# Mutating a nanobody against a bacterial GNAT acetyltransferase domain protein

Target sequence: MLNLRRATEKDLLLLYDWANDSEVRKAAFNSRTIGMEDHSSWFLRKLTRSDSDIYIMEFENIPVGQIRFDEREERNSYLIDYSIDLKYRGKGFGSKIIELGMKAQMDKFRKDLEFIALVKNQNISSRKCFDKIGFRQDDRTEEFITYKYAGRYEK

Starting nanobody: QVQLVESGGGSVQAGGSLRLSCAASGYTYSIDEMGWFRQAPGKEREGVAALDTFDGSTYYADSVKGRFTVSLDNAKNTVYLQMNSLKPEDTALYYCAAGPGLSDFALVPVVYKYWGQGTQVTVSA

Backbone model:
């Protein structure tokens, strides 16, 4: 049973550990380990912002991944950042967290939203997730693909 | 309403230095991430330098590494770009940008929500 919930202060250590996953750090601009004080300051501030939303996906009450939406255009357009716990990769949870996350975001605003993702060209796993869901490849450079999706709110 | 105001642009001879400032106001939150971008006539806007407030990391385009330094005065919500050893090819309109979240693409314009109007930098031979 998959369930999506909002992150709370109690998820601080969980998200710290996920952010410091070696594959996550390798994908980041700076691959160094993130310190707890910096993470805590950032995370607790993020929880209070109206322009960023963090969700946790659970499988049988076990957290398996996170998805974050960062506002690009006020209440209309959102950037997606997601990750799946190493133990649960390769099981279809990537596409699932994105689908559940988009639904949760549209439910929050009760309206259609645009979703945007930037995926490095070599990140085949993420490209497959966005292709499977039906994101459109809006632009492609030598480094990354810009994916876009016109989300439809279902009452 | 969020506003970003750049200052410090001007004309300088090659080899000279300039320091750009970007003052942020109208935020109800701390600045999450800041970037400097530039656009020369007839060219697309490109990333120059960025700062990740999460861990303090800085990022630079290869063309400016070793010459430019980005820094933040968190108490004043002001980001700086120190530009040394300036070259004529650094001539451009320089923009400050800020967003609520950082992605792996810190030097890519599409990830930034807020933008300044720009300050002109002109470097003569």
């Amino acid at each position: 049973m998959l369930n999506l919930r909002r992150a709370t202060e109690k998820d601080l250590l969980l998200l710290y550990d996920w952010a410091n996953d070696s594959e996550v750090r390798k994908a980041a601009f700076n691959s160094r380990t993130i310190g707890m004080e910096d993470h805590s300051s950032w995370f607790l501030r993020k929880l209070t912002r109206s322009d960023s939303d963090i969700y946790i996906m659970e499988f049988e009450n076990i957290p398996v991944g996170q998805i974050r939406f960062d506002e690009r255009e006020e209440r209309n357009s959102y950037l997606i950042d997601y990750s799946i716990d190493l133990k649960y990769r390769g099981k279809g949870f990537g596409s699932k967290i994105i689908e559940l996350g988009m639904k949760a975001q549209m439910d929050k605003f009760r309206k259609d939203l645009e979703f945007i993702a930037l995926v490095k060209n070599q990140n085949i796993s993420s490209r497959k997730c966005f292709d499977k869901i039906g994101f459109r490849q809006d632009d492609r450079t030598e480094e990354f693909i810009t994916y876009k999706y016109a989300g439809r709110y279902e009452k | 309403q969020v506003q970003l105001v750049e200052s410090g642009g001007g004309s300088v001879q090659a080899g000279g230095s300039l320091r750009l400032s970007c003052a942020a106001s109208g935020y109800t939150y701390s600045i999450d991430e800041m970037g400097w971008f530039r656009q020369a006539p007839g060219k697309e806007r490109e990333g120059v330098a960025a700062l990740d407030t999460f861990d303090g990391s800085t990022y630079y385009a290869d063309s400016v590494k070793g010459r430019f330094t980005v820094s933040l005065d968190n108490a004043k919500n002001t980001v700086y770009l120190q530009m040394n050893s300036l070259k004529p090819e650094d001539t451009a309109l320089y923009y400050c940008a800020a967003g609520p979240g950082l992605s792996d693409f810190a030097l890519v314009p599409v990830v930034y929500k807020y933008w300044g109007q720009g300050t002109q930098v002109t470097v003569s031979a």

The nanobody starts with all three CDR loops on the target. CDR1 faces a basic patch of Arg45 and Lys46, on a helix, and nearby Arg49. CDR2 meets that helix and the loop carrying Phe29 and Asn30. CDR3 spreads over strands bearing Glu71, Arg72, Leu118 and Phe144. Numbering is sequential along each chain, with no antibody scheme.

All structures and outcomes here are computed predictions, and none has been tested by experiment.

## Trial 1: V108I

Q: Val108 in CDR3 rests against the target's Phe144. What does the slightly larger isoleucine do?

A: Predicted affinity holds level, and the starting design remains the current lead. Ile108 keeps that contact and reaches the target's Leu118, while binder Phe54 leaves target His39. The extra methyl group seems to fit without adding much.

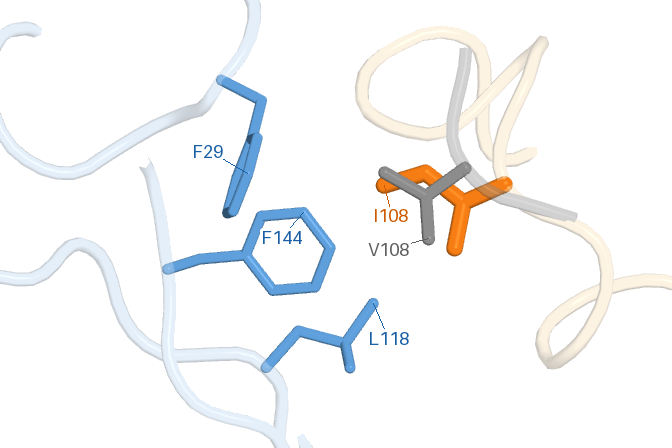
V108I beside target Phe29, Leu118 and Phe144, with the old side chain gray, the new one orange and target residues blue. These views use one predicted model apiece and draw its polar contacts as dashes; the description keeps to bonds found in a majority of the models.

## Trial 2: Y29Q

Q: Tyr29 in CDR1 lies against the target's Arg49 and hydrogen-bonds to its Ser50. How does glutamine compare?

A: The modelled interface is about as good, so the mutation is not kept. Gln29 gives up both contacts and only grazes the target's Arg45, which suggests that the tyrosine's interactions contribute little overall.

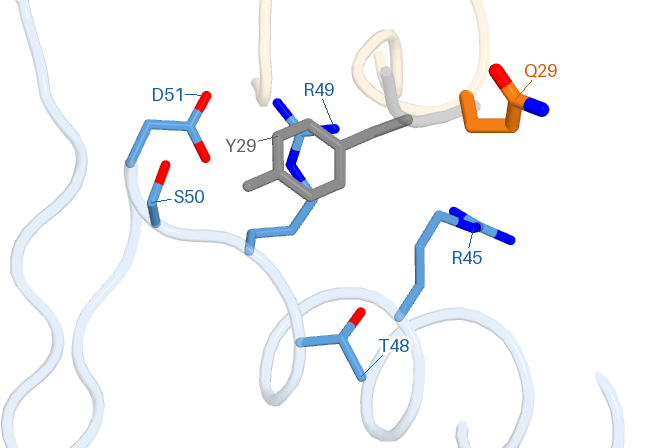
Y29Q with target Arg45, Arg49 and Ser50.

## Trial 3: V110I

Q: Val110 in CDR3 sits against the target's Arg72 and Leu118. What follows when it becomes isoleucine?

A: The mutation is expected to enhance affinity and enters the current lead. Ile110 retains target Leu118, adds Ile116 and hydrogen-bonds to Arg72 through its own backbone. The longer branch probably fills this hydrophobic patch better, outweighing the loss of two CDR2 contacts, with the target's His39 and Asn30.

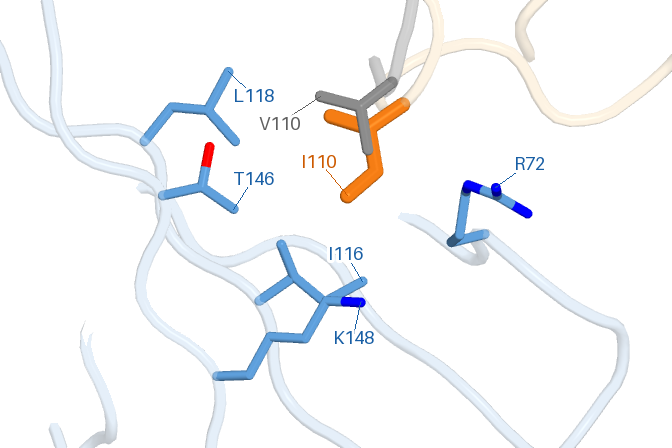
V110I among target Arg72, Ile116 and Leu118.

## Trial 4: D104L

Q: In the current lead, Asp104 of CDR3 touches the target's loop residues Ala28 and Phe29. What happens with leucine, similar in size but nonpolar?

A: The modelled interface deteriorates, and aspartate stays. Leu104 loses target Ala28 and merely brushes Phe29, while binder Asp32 loses its salt bridge to target Arg49. Despite its nonpolar neighbours, the position appears to prefer a polar side chain.

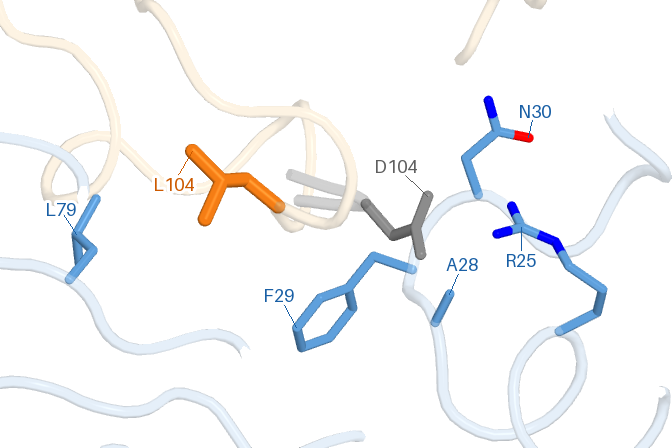
D104L near target Ala28, Phe29 and Asn30.

## Trial 5: D104E

Q: What if the same Asp104, against target Ala28 and Phe29, becomes the longer glutamate?

A: No real change in affinity is predicted, and the current lead stands. Glu104 holds both contacts, although its charge comes close to the target's Asp81. Taken with the leucine result, this suggests that the carboxylate matters more than exact length.

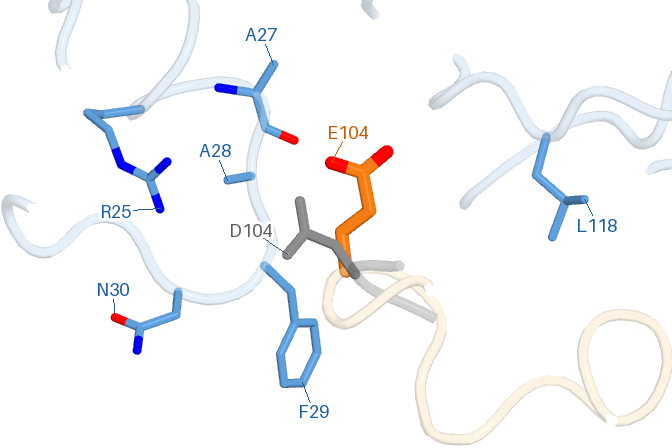
D104E with target Arg25, Ala28 and Phe29.

## Trial 6: I110L and Y112V

Q: In CDR3, Ile110 contacts the target's Arg72, Ile116 and Leu118, while Tyr112 hardly reaches Arg72. How do leucine at 110 and valine at 112 fare together?

A: They bring a large predicted loss, and neither is kept. Both new residues make backbone hydrogen bonds to target Arg72, but Leu110 trades target Leu118 for Lys148. The nanobody shifts, pulling its Asp104 off target Ala28 and its Phe105 off target Phe144. Disturbed CDR3 packing is a plausible cause, though neither mutation can be blamed individually.

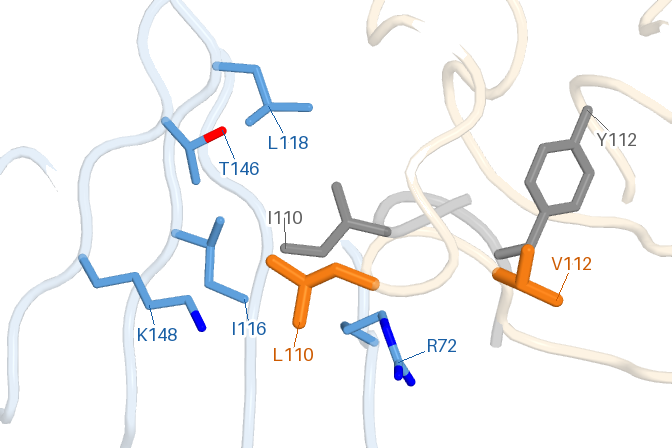
I110L and Y112V with target Arg72, Ile116, Leu118 and Lys148.

## Trial 7: Y29N and E33M

Q: In CDR1, Tyr29 leans on the target's Arg49 and Ser50 and hydrogen-bonds to the latter, while Glu33 has no consistent partner on the target. What comes of asparagine at 29 with methionine at 33?

A: The pair is predicted to stabilize the complex, and both join the current lead. Asn29 only skims target Arg49, and Met33 makes no lasting contact. In CDR3, Pro100 now meets target Asp70 and Asp104 meets target Lys120. The benefit may be indirect, and it cannot be assigned to either mutation alone.

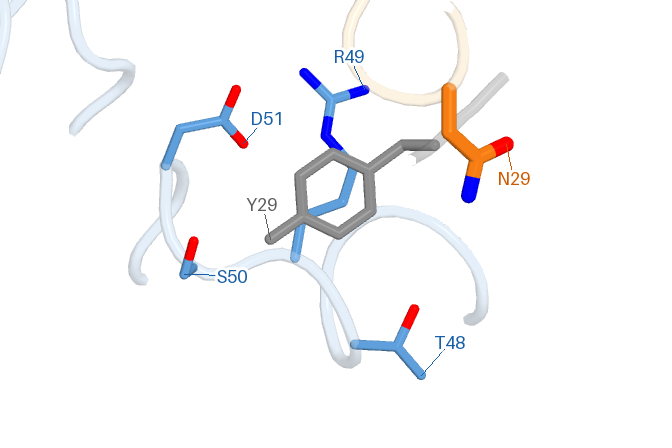
Y29N beside target Arg49, Ser50 and Asp51.

## Trial 8: D32Y

Q: Asp32 in CDR1 forms salt bridges with the target's Arg45, Lys46 and Arg49. What does an aromatic tyrosine do there?

A: It is expected to reduce affinity and is dropped. Tyr32 lies against target Trp42, Arg45 and Lys46, but the salt bridges vanish, as does the backbone hydrogen bond from binder Ser30 to target Arg49. Ring packing apparently cannot replace charge pairing on so basic a patch.

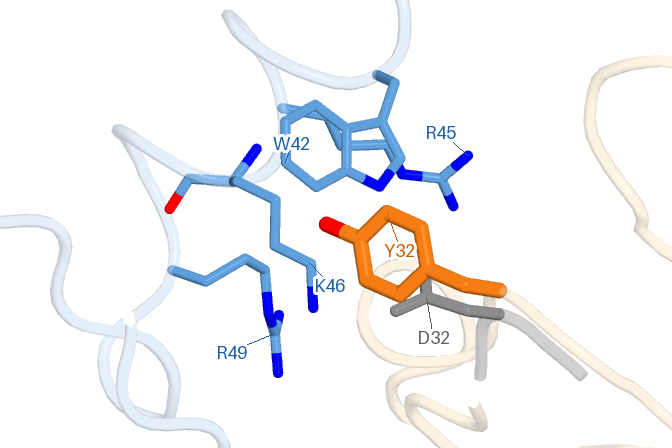
D32Y against target Trp42, Arg45, Lys46 and Arg49.

## Trial 9: D32G

Q: And if Asp32, paired with those same basic residues, becomes glycine, which has no side chain?

A: The modelled interface deteriorates sharply, so aspartate remains. Gly32 scarcely touches target Arg49. CDR3 contacts also rearrange, with binder Asp104 losing its hydrogen bond to target Phe29 and approaching the like charge of target Asp81. Glycine supplies neither charge nor packing and may loosen the loop, which could explain why it costs more than tyrosine.

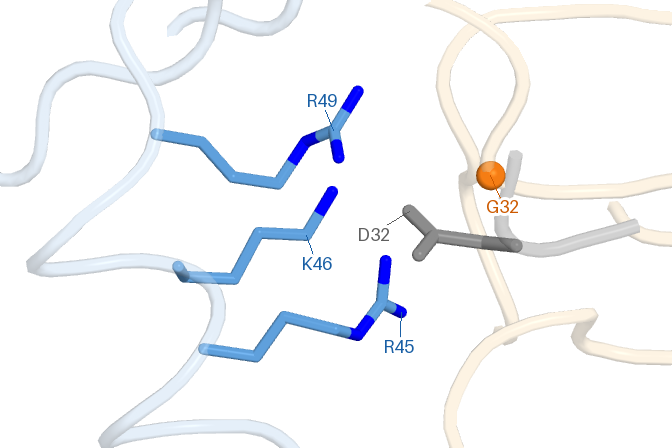
D32G opposite target Arg45, Lys46 and Arg49.

## Trial 10: N29F

Q: Asn29 in CDR1 makes only glancing contact with the target's Arg49. What is the effect of phenylalanine?

A: Expected affinity is essentially unchanged, and asparagine stays. Phe29 rests on the target's Arg45 and makes a backbone hydrogen bond to it. As with glutamine earlier, changing the contacts at this position seems to count for little.

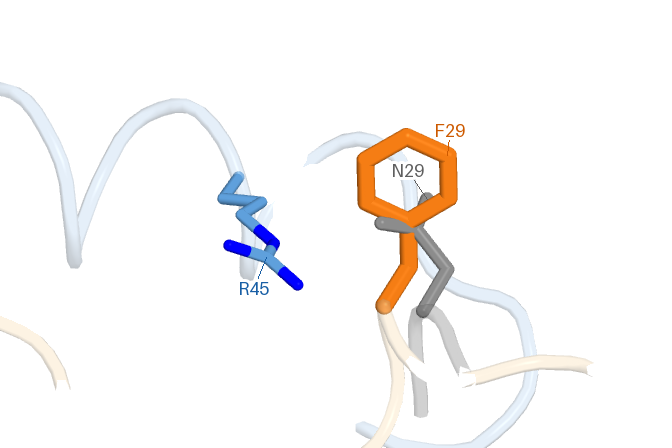
N29F next to target Arg45.

## Trial 11: F54E and L102W

Q: Phe54 in CDR2 touches the target's Ser41, and Leu102 in CDR3 just reaches its Arg68 and Asp70. What happens with glutamate at 54 and tryptophan at 102?

A: There is neither a predicted gain nor a loss, and the pair is not adopted. Glu54 hydrogen-bonds to target Ser41 and forms a salt bridge with Arg45. Trp102 hydrogen-bonds to target Asp70 and covers Leu79, Ile80 and Asp81, while binder Asp104 leaves target Lys120. The cost of stripping water from polar groups may offset the new contacts, or the two mutations may cancel.

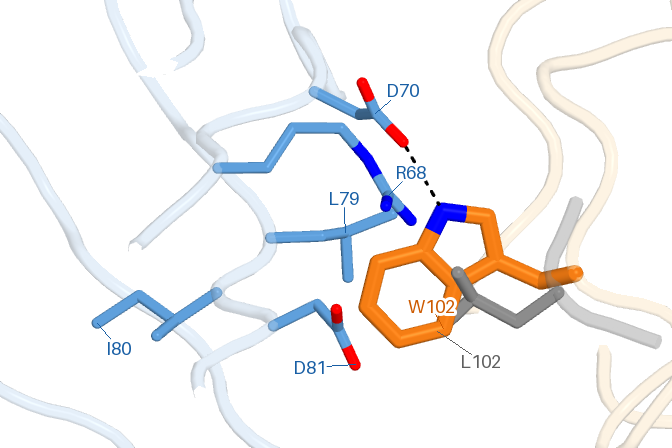
L102W among target Arg68, Asp70, Leu79, Ile80 and Asp81.

## Trial 12: I31V

Q: Ile31 in CDR1 grazes the target's Arg45. Does trimming it to valine matter?

A: The modelled interface stays much the same, and isoleucine is retained. Val31 has an equally faint contact with target Arg49, so neither side chain seems to bear much of the interface.

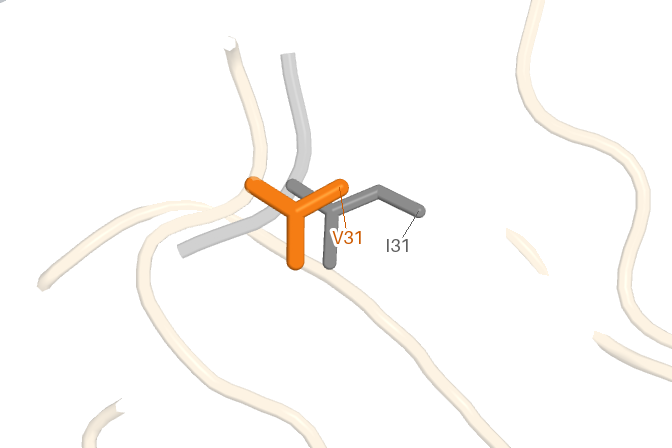
I31V, with no target residue near enough to draw.

## Trial 13: D52N

Q: Asp52 in CDR2 has no persistent contact with the target. What does its neutral counterpart, asparagine, bring?

A: The modelled interface improves, and D52N becomes part of the current lead. Asn52 has no persistent target contact either, so the contacts do not explain the result. An indirect effect of removing the charge is possible.

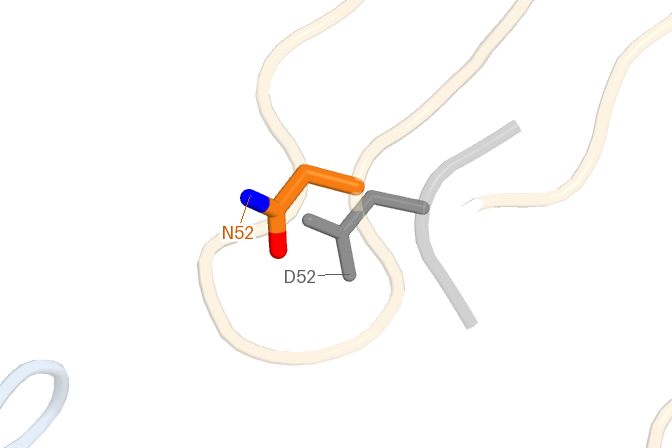
D52N, with no target residue within drawing range.

## Trial 14: P100R

Q: Pro100 in CDR3 sits against Asp70 on a target strand. How does a long, positively charged arginine fare?

A: It is predicted to destabilize the complex severely, and proline stays. Arg100 forms salt bridges with the target's Asp51 and Glu71, and binder Asp55 gains one with target Arg32, but binder Val111 comes off target Leu118. Proline's rigid ring may hold CDR3 in a shape worth more than the added charge pairs.

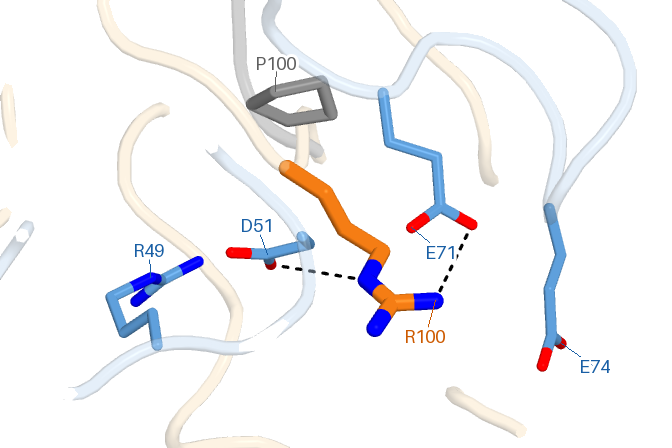
P100R, with the old binder overlaid on the new pose, near target Asp51 and Glu71.

## Trial 15: T53N

Q: Thr53 in CDR2 makes no regular contact with the target. What changes with asparagine?

A: Predicted affinity is about the same, leaving the current lead in place. Asn53 also finds no lasting partner, consistent with a position that tolerates either small polar residue.

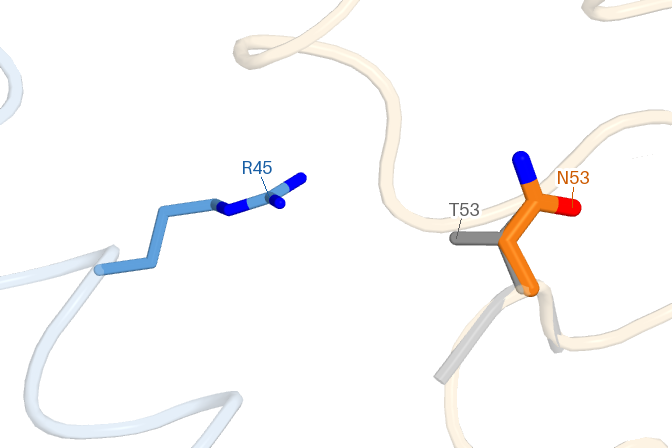
T53N with target Arg45.

## Trial 16: N29W

Q: In the current lead, Asn29 of CDR1 hydrogen-bonds through its backbone to the target's Arg49. What does bulky tryptophan do?

A: The complex is predicted to be about as stable, so asparagine is kept. Trp29 spreads over target Arg45 and Arg49 and hydrogen-bonds to Thr48. Again, this position appears to accept a large ring without rewarding it.

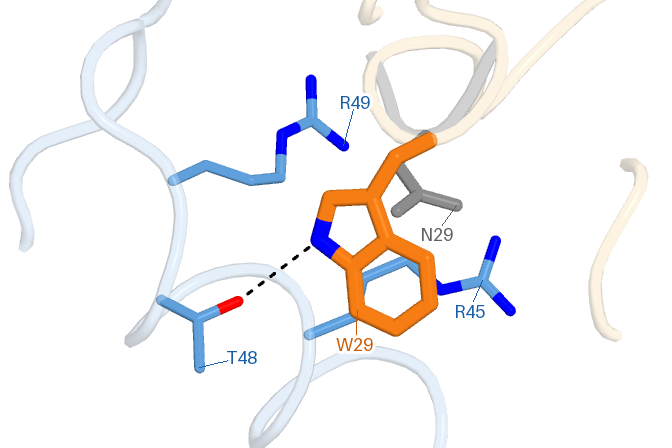
N29W beside target Arg45, Thr48 and Arg49.

## Trial 17: F105N

Q: Phe105 in CDR3 lies against the target's Leu118, Val119, Lys120 and Phe144. What results from a smaller, polar asparagine?

A: The result is a predicted loss, and phenylalanine remains. Of those target residues, Asn105 keeps only Leu118, which binder Val111 no longer touches. Contacts also shift around CDR1 and binder Pro100. A small amide probably cannot cover this largely nonpolar surface as the ring does.

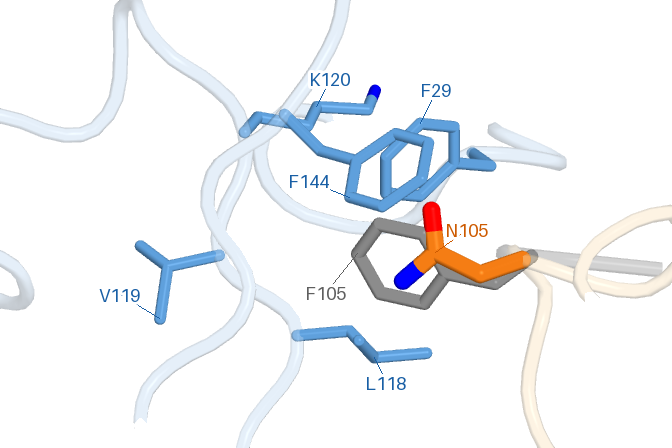
F105N among target Leu118, Val119, Lys120 and Phe144.

## The final design

The best design is the one from trial 13, carrying Y29N, E33M, D52N and V110I. It shows a large predicted gain over the start, and its interface is modelled with confidence.

Final nanobody: QVQLVESGGGSVQAGGSLRLSCAASGYTNSIDMMGWFRQAPGKEREGVAALNTFDGSTYYADSVKGRFTVSLDNAKNTVYLQMNSLKPEDTALYYCAAGPGLSDFALVPIVYKYWGQGTQVTVSA

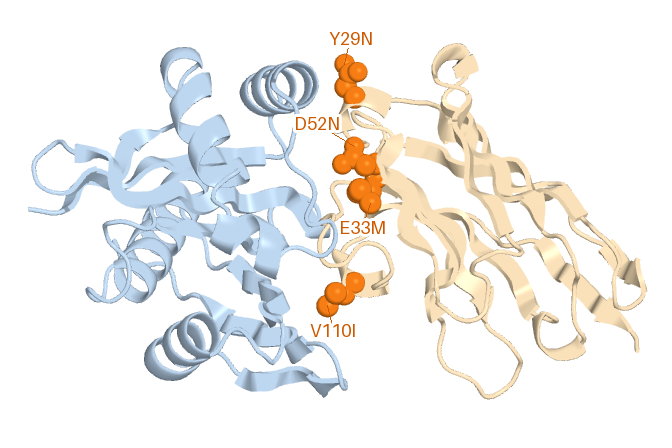
The whole final complex, with the target pale blue, the binder pale orange and the side chains that differ from the start as orange spheres.

## What this target wants from a binder

The predictions favor two anchors. One is an acidic side chain at binder position 32, facing the target's Arg45, Lys46 and Arg49. The other is hydrophobic CDR3 packing over the target's Ile116, Leu118 and Phe144, with an aromatic ring at binder position 105 and isoleucine at 110, supported by Val108 and Val111.

Around these anchors, the models prefer proline at binder position 100 and an acidic residue at 104. They also favor Asn52 and the pairing of Asn29 with Met33, although these side chains have little direct contact with the target. Binder position 29 accepts varied residues, and 31, 53 and 108 tolerate the modest swaps tried.

The predictions argue against removing the binder's charge at 32, putting leucine at 104 or a small polar residue at 105, replacing Pro100 with arginine, or combining I110L with Y112V. Extra contacts alone are a poor guide: even new salt bridges can accompany a predicted loss when existing CDR3 packing is disturbed.